Researcher: The target is a Barstar family protein from Mycobacteriales: MSALRARLQDTGYVVRDVRAAKMTTVAGVFDEFAAALQFPFYFGENKDAFDECLADLDDFVGLAFGYVVMVRDAELLLAAEPQQRVWFFDAMDCAARVWAARPTPIAFRVVLQGVPARIRQGFSGEDLPTLRLPS

The starting binder is a nanobody: QVQLVESGGGSVQAGGSLRLSCAASGVTVSTYRMGWFRQAPGKQREFVAAIFRGDGPAYYADSVKGRFTITRDNAKNTMYLQMDSLKPEDTAVYYCNARKIDRYAPYEDYWGQGTQVTVSS

The predicted pose of the binder on its target:
């Protein structure tokens, strides 16, 4: 994990962590993302405002070659509202499309962490999903 | 056709004031996130100020907080940037920007041609 983070930061990516343990509900997603990505204090905490802020990251955290959101303990993501997981991944896909559509395309990626490594891959501490886990 | 036309740029001494206008056509400013960016020679374009759609609030880069005020006049379909206590480091081309996002429609991101602001010591 630290080697990937260091390489991304050296390339000019903005890398921010969000904790799925704090994001068991949609409201928690709004709070954790607003803190990690520096959404303005008056962020309206609704799904439309969330989409807008994810498209305006250059207002908040500056223009970068790419943006990476690392989700820690990803099995806990929306665990209290699992039906909202579709919404969450649709929102991440929407953000990725917005950034990719700029004249100079910019990457927006979500990395899911905390899935037991022996289930999916090797046991090194550096094994990461490239964008998101299948499940 | 969408057009954003900036005006109000010019030269002023440090400590002075200017008011920039962004007249919009082809978009309704109240339904877009409207913003100002600036670019000094040899630098990346940087965020200055924006206002959320509808009755949403304004927000500012740290370097201009307390000195700049963004407003929107829906009746004139125009956005303004009042710039007070200007400093030489505020010298840049200022761009008006309108953005709108929908999950199931193309992303809209419109820019004006820019207006020069020059602040001399």
């Amino acid at each position: 994990m630290s080697a990937l983070r260091a390489r991304l930061q050296d390339t000019g990516y903005v890398v921010r962590d969000v904790r799925a343990a704090k994001m068991t509900t949609v409201a928690g997603v709004f709070d954790e993302f607003a803190a990690a990505l520096q959404f303005p204090f008056y962020f309206g905490e609704n799904k439309d405002a969330f989409d807008e802020c994810l498209a305006d990251l250059d207002d908040f955290v500056g223009l970068a070659f790419g943006y990476v959101v690392m989700v820690r303990d990803a099995e806990l993501l929306l665990a209290a509202e699992p039906q909202q997981r579709v919404w969450f991944f649709d929102a991440m896909d929407c953000a990725a499309r917005v950034w990719a559509a700029r004249p100079t395309p910019i990457a927006f990626r979500v990395v899911l962490q905390g899935v037991p490594a022996r289930i999916r891959q090797g046991f090194s501490g550096e094994d990461l999903p490239t964008l998101r886990l299948p499940s | 056709q969408v057009q954003l036309v900036e005006s109000g740029g010019g030269s002023v001494q440090a400590g002075g004031s200017l008011r920039l206008s962004c007249a919009a056509s082809g978009v309704t400013v109240s339904t877009y996130r409207m913003g100002w960016f600036r670019q000094a020679p040899g630098k990346q374009r940087e965020f200055v100020a924006a206002i959320f759609r509808g009755d949403g609030p304004a927000y500012y880069a740290d370097s201009v907080k307390g000195r700049f005020t963004i407003t929107r006049d829906n009746a004139k379909n125009t956005m303004y940037l009042q710039m007070d206590s200007l400093k030489p480091e505020d010298t840049a081309v200022y761009y008006c920007n309108a953005r709108k996002i929908d999950r199931y429609a193309p992303y809209e991101d419109y820019w004006g041609q820019g207006t020069q602001v020059t602040v001399s010591s």

How does it sit?

Modeller: All structures and effects here come from a structure prediction model's assessment of the interface, with no experimental confirmation. Numbering is sequential along each chain, not an antibody scheme.

The binder covers an acidic surface. Its R33 forms a salt bridge with target D59, R53 with target E52, R99 with target D56 and D58, and R103 with target D51. In CDR2, F52, P57 and Y59 gather around target Y42, while I101 and Y107 in CDR3 meet target V98. Framework residues F37 and F47 rest against target D58 and D59, respectively.

Researcher: What does Y107F do in CDR3?

Modeller: Predicted binding is improved, and this mutant becomes the working design. Both rings lie against target V98. Only the hydroxyl is removed, so this spot may prefer a less polar ring.

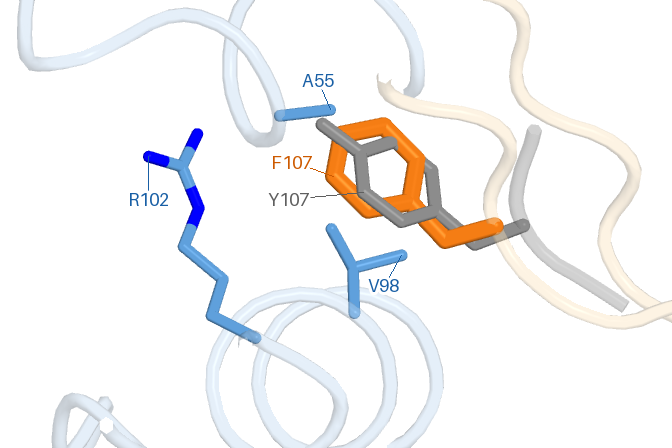
Y107F beside target A55, V98 and R102, with the old side chain gray, the new one orange and target residues blue. Throughout, dashed lines are the polar contacts of just the one model drawn; only those that persist from model to model count as bonds in the text.

Researcher: And R103K, in the same loop?

Modeller: It comes out far behind in the prediction. The arginine pairs with target D51 and touches target A91 and C94; with lysine, the binder cannot be placed reliably. The charge is retained, suggesting that arginine's reach or broad hydrogen-bonding tip matters.

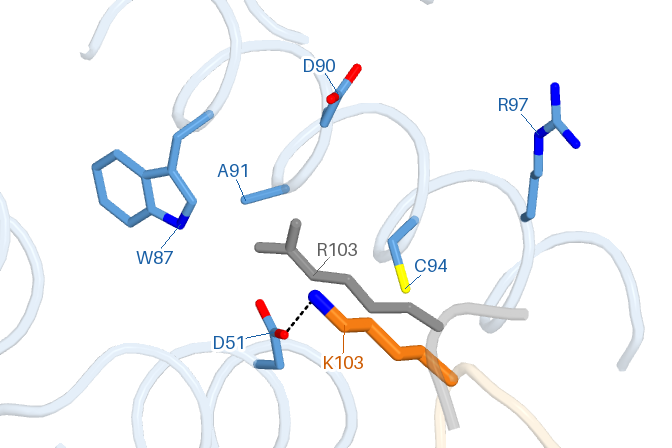
R103K with target D51, A91, C94 and R97.

Researcher: What about I101F/D109E, both in CDR3?

Modeller: Predicted binding is stronger, and both edits join the working design. F101 touches target D51, E52, C94 and V98, as isoleucine does, and E109 keeps the salt bridge to target R102. Binder R53 and R103 lose some packing. The larger ring or longer acid may fit better, but their contributions cannot be separated.

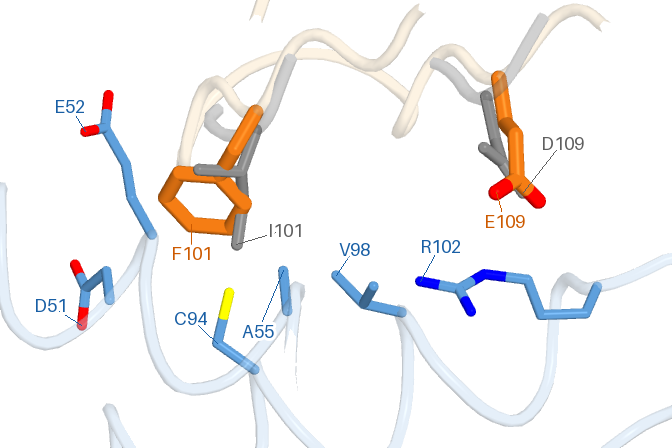
I101F/D109E with target D51, E52, C94, V98 and R102.

Researcher: How does R33G in CDR1 fare?

Modeller: Predicted binding is greatly reduced. Glycine removes the side chain that bridges to target D56 and D59, and no dependable arrangement emerges. That charge pairing probably helps anchor the binder, though added backbone flexibility could also contribute.

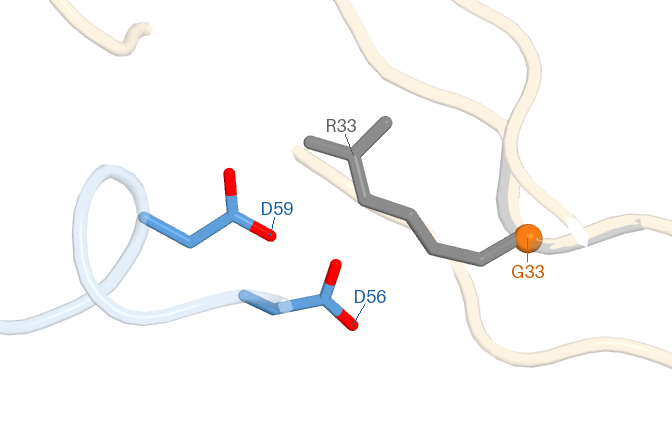
R33G overlaid on the working design's pose, with target D56 and D59.

Researcher: What happens with F107E?

Modeller: The mutant falls far behind in the prediction. The phenylalanine lies against target V98 and R102, whereas glutamate leaves the binder's position uncertain. An acid could in principle pair with that arginine, but it seems a poor substitute for a ring covering valine.

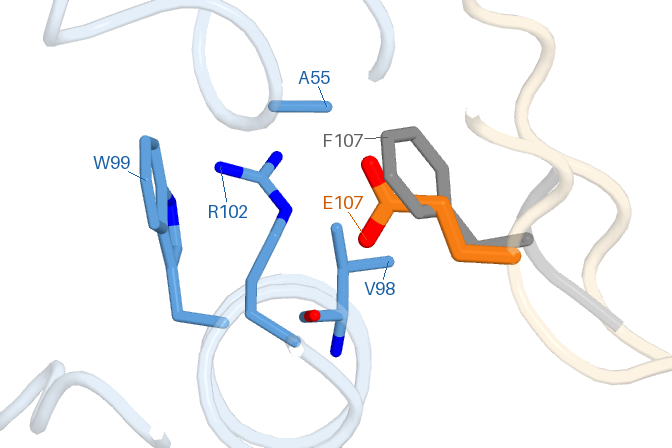
F107E overlaid on the working design's pose, with target V98, W99 and R102.

Researcher: And F101L?

Modeller: Predicted binding is much weaker. Leucine still touches target D51 and E52 but loses C94 and V98, and the binder shifts. Its R53 and R99 find new salt bridges, while its R33 bridge and Y59 hydrogen bond to target D59 disappear. Hydrophobic character alone appears insufficient here; shape and reach probably count too.

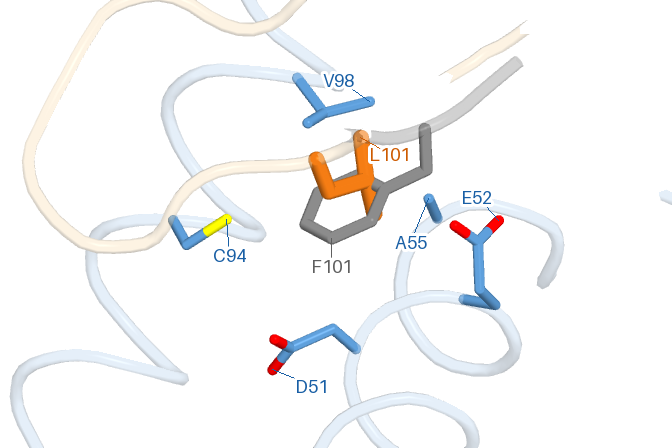
F101L with target D51, E52, C94 and V98.

Researcher: What does P57M do in CDR2?

Modeller: Predicted binding is essentially unchanged, so the working design keeps proline. Both residues rest on target Y42, and the mutant adds a backbone hydrogen bond to it without evident benefit.

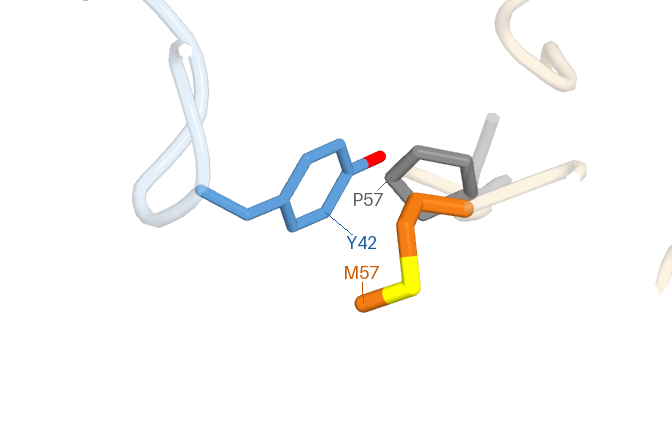
P57M with target Y42.

Researcher: What about Y59L/F101P, across CDR2 and CDR3?

Modeller: Predicted binding is sharply reduced. The binder adopts a different pose, with position 59 leaving target Y42, D59 and F60 for target V86 and F89. Of F101's contacts, proline retains only target C94. Losing two rings may undermine the original fit, but neither edit can be blamed alone.

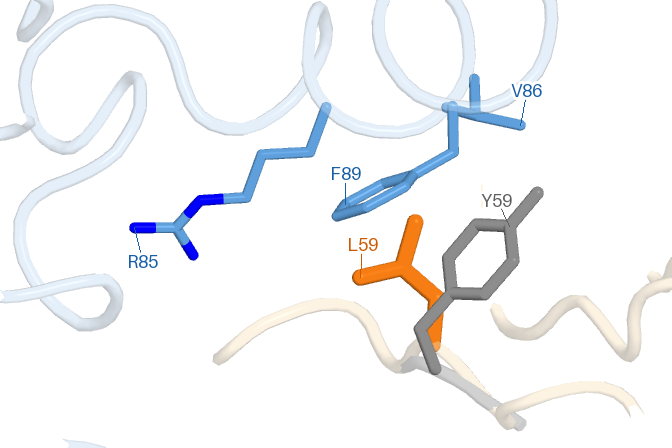
Y59L with target R85, V86 and F89, the earlier binder overlaid on the mutant's pose.

Researcher: And A58L/F107D, in those same loops?

Modeller: This pair comes out far behind in the prediction. Binder A58 only grazes target Y42, while F107 covers target V98 and R102; the mutant has no reliable placement. The resemblance to F107E suggests that an acid is unsuitable at 107, although the leucine may contribute.

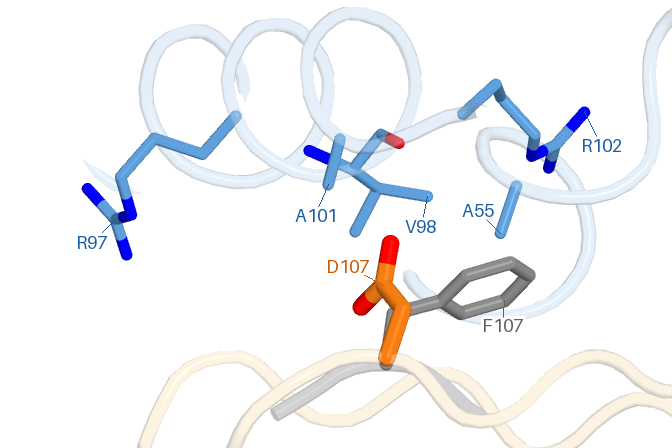
F107D overlaid on the working design's pose, with target V98, A101 and R102.

Researcher: How does F52R in CDR2 fare?

Modeller: It comes out ahead in the prediction and becomes the working design. Arginine preserves the packing against target Y42 and adds a salt bridge to target E52, so it plausibly suits both the aromatic and the acidic neighbour. Elsewhere, binder framework residue Q44 gains contact with target L63.

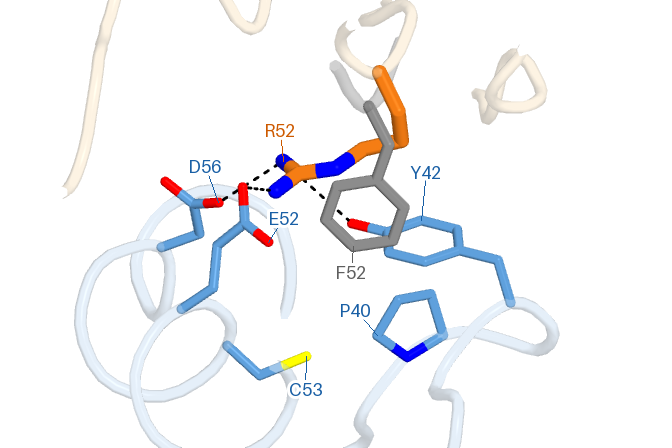
F52R with target P40, Y42, E52 and D56.

Researcher: What happens with E109K?

Modeller: Predicted binding is reduced. Lysine trades the salt bridge with target R102 for one with target D58, yet still lies against R102. Repulsion between those positive charges may outweigh the new pairing. Binder Q44 also loses touch with target L63.

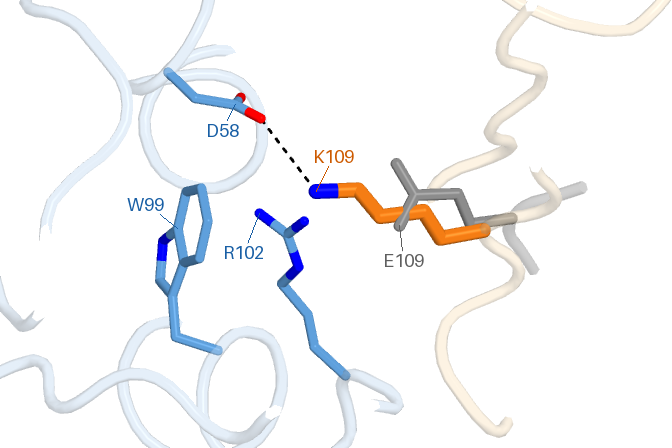
E109K with target D58, W99 and R102.

Researcher: And R52Y?

Modeller: Predicted binding is weaker. Tyrosine keeps the contact with target Y42 but cannot form the salt bridge to target E52. Both aromatic residues tried here trail arginine, which supports a role for its charge.

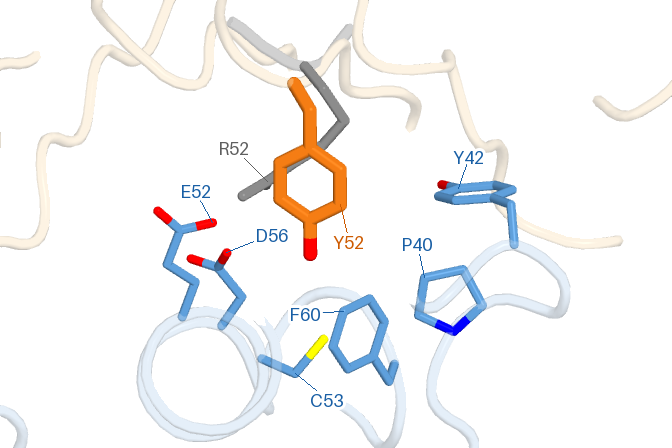
R52Y with target Y42, E52, D56 and F60.

Researcher: What does F101W do?

Modeller: The mutant comes out behind in the prediction. Tryptophan retains target D51, C94 and V98 but loses the contacts phenylalanine now makes with target E52 and A55. The bulkier ring may sit less snugly between these helical residues.

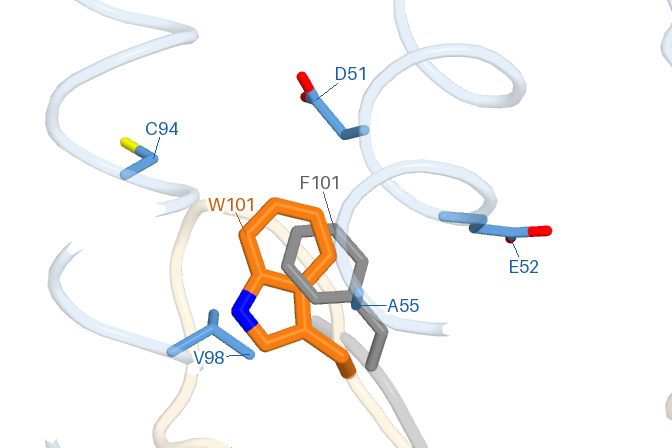
F101W with target D51, E52, A55, C94 and V98.

Researcher: What about E109W?

Modeller: Predicted binding is much weaker. The acid that pairs with target R102 is gone, and the binder has no well-defined pose. Lost charge pairing and added bulk are both plausible causes.

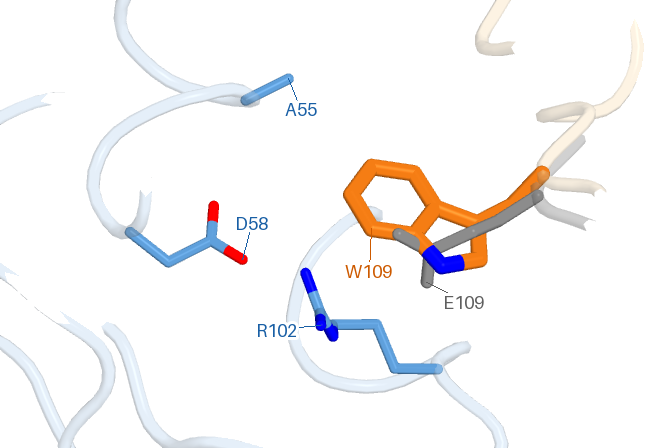
E109W overlaid on the working design's pose, with target A55, D58 and R102.

Researcher: How does Y59H/F101P fare?

Modeller: Predicted binding is reduced. Histidine keeps tyrosine's contacts, including the hydrogen bond to target D59, and adds contact with target P40 and a hydrogen bond to target Y42. Proline touches target E52 and A55 but gives up D51, C94 and V98. That lost coverage is a likely cost, though neither edit is tested alone.

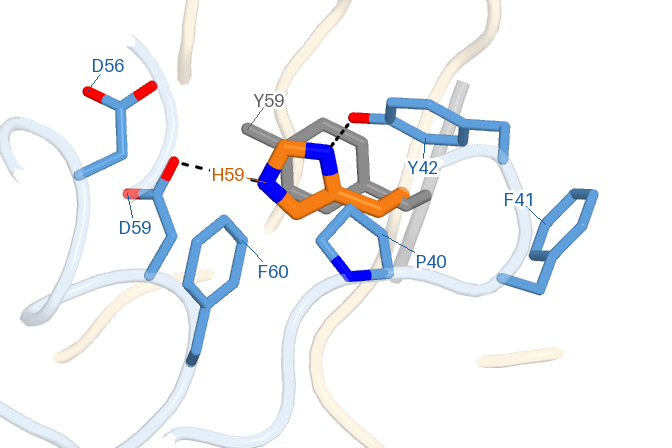
Y59H with target P40, Y42, D59 and F60.

Researcher: And F101H?

Modeller: It falls behind in the prediction. Histidine holds on to target D51, A55 and V98 but loses E52 and C94, while binder R103 gains contact with target A91. The smaller, more polar ring seems to fill this partly nonpolar site less well.

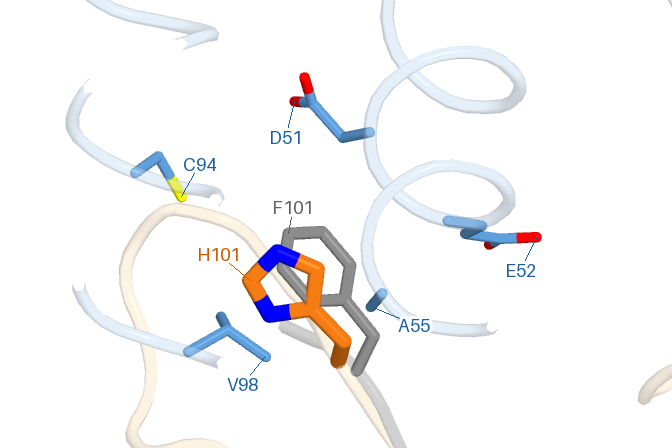
F101H with target D51, E52, A55, C94 and V98.

Researcher: What happens with R33P?

Modeller: Predicted binding is greatly reduced. Proline cannot make the salt bridge to target D59, and the binder's placement becomes uncertain. Flexible glycine and rigid proline fare alike, pointing to the missing arginine as the shared cause.

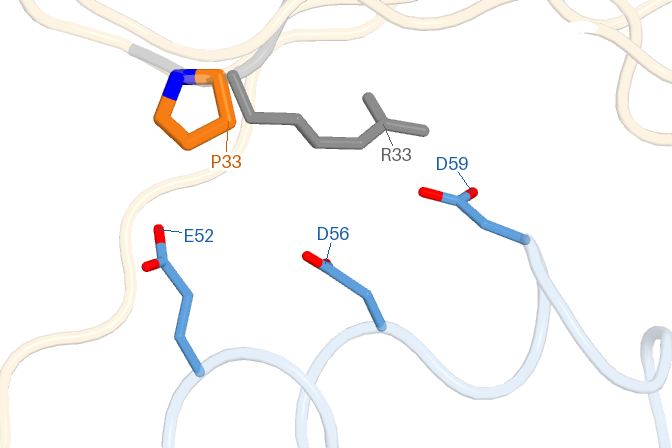
R33P overlaid on the working design's pose, with target E52, D56 and D59.

Researcher: Which design is best overall?

Modeller: The working design with F52R/I101F/Y107F/D109E comes out far ahead of the start in the prediction, with a confidently modelled interface. Its sequence is: QVQLVESGGGSVQAGGSLRLSCAASGVTVSTYRMGWFRQAPGKQREFVAAIRRGDGPAYYADSVKGRFTITRDNAKNTMYLQMDSLKPEDTAVYYCNARKFDRYAPFEEYWGQGTQVTVSS

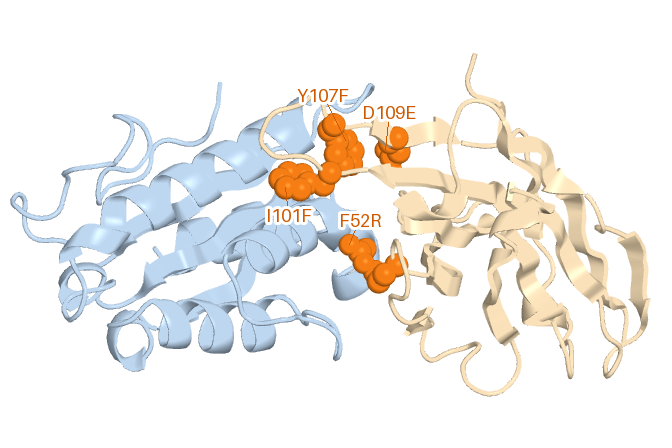
The final complex, with the target pale blue, the binder pale orange and side chains that differ from the start as orange spheres.

Researcher: What does this target want from a binder?

Modeller: The predictions favor arginines facing its acids: binder R33 at target D59, R52 at target E52, and R103 at target D51. Binder R53 and R99 also form salt bridges, though neither is varied. Opposite target R102, the preference reverses to an acid at binder position 109.

For packing, they favor phenylalanine at binder 101, spanning target D51, E52, A55, C94 and V98, and at binder 107, against target V98 and R102. Binder Y59 sits against target Y42, D59 and F60, although its individual contribution remains unresolved, and binder 57 accepts proline or methionine.

They disfavor removing the binder's arginine at 33, substituting lysine at 103, placing an acid at 107, or putting lysine or tryptophan at 109. At 101, leucine, histidine and tryptophan all trail phenylalanine, suggesting that the site needs a nonpolar ring of just that size.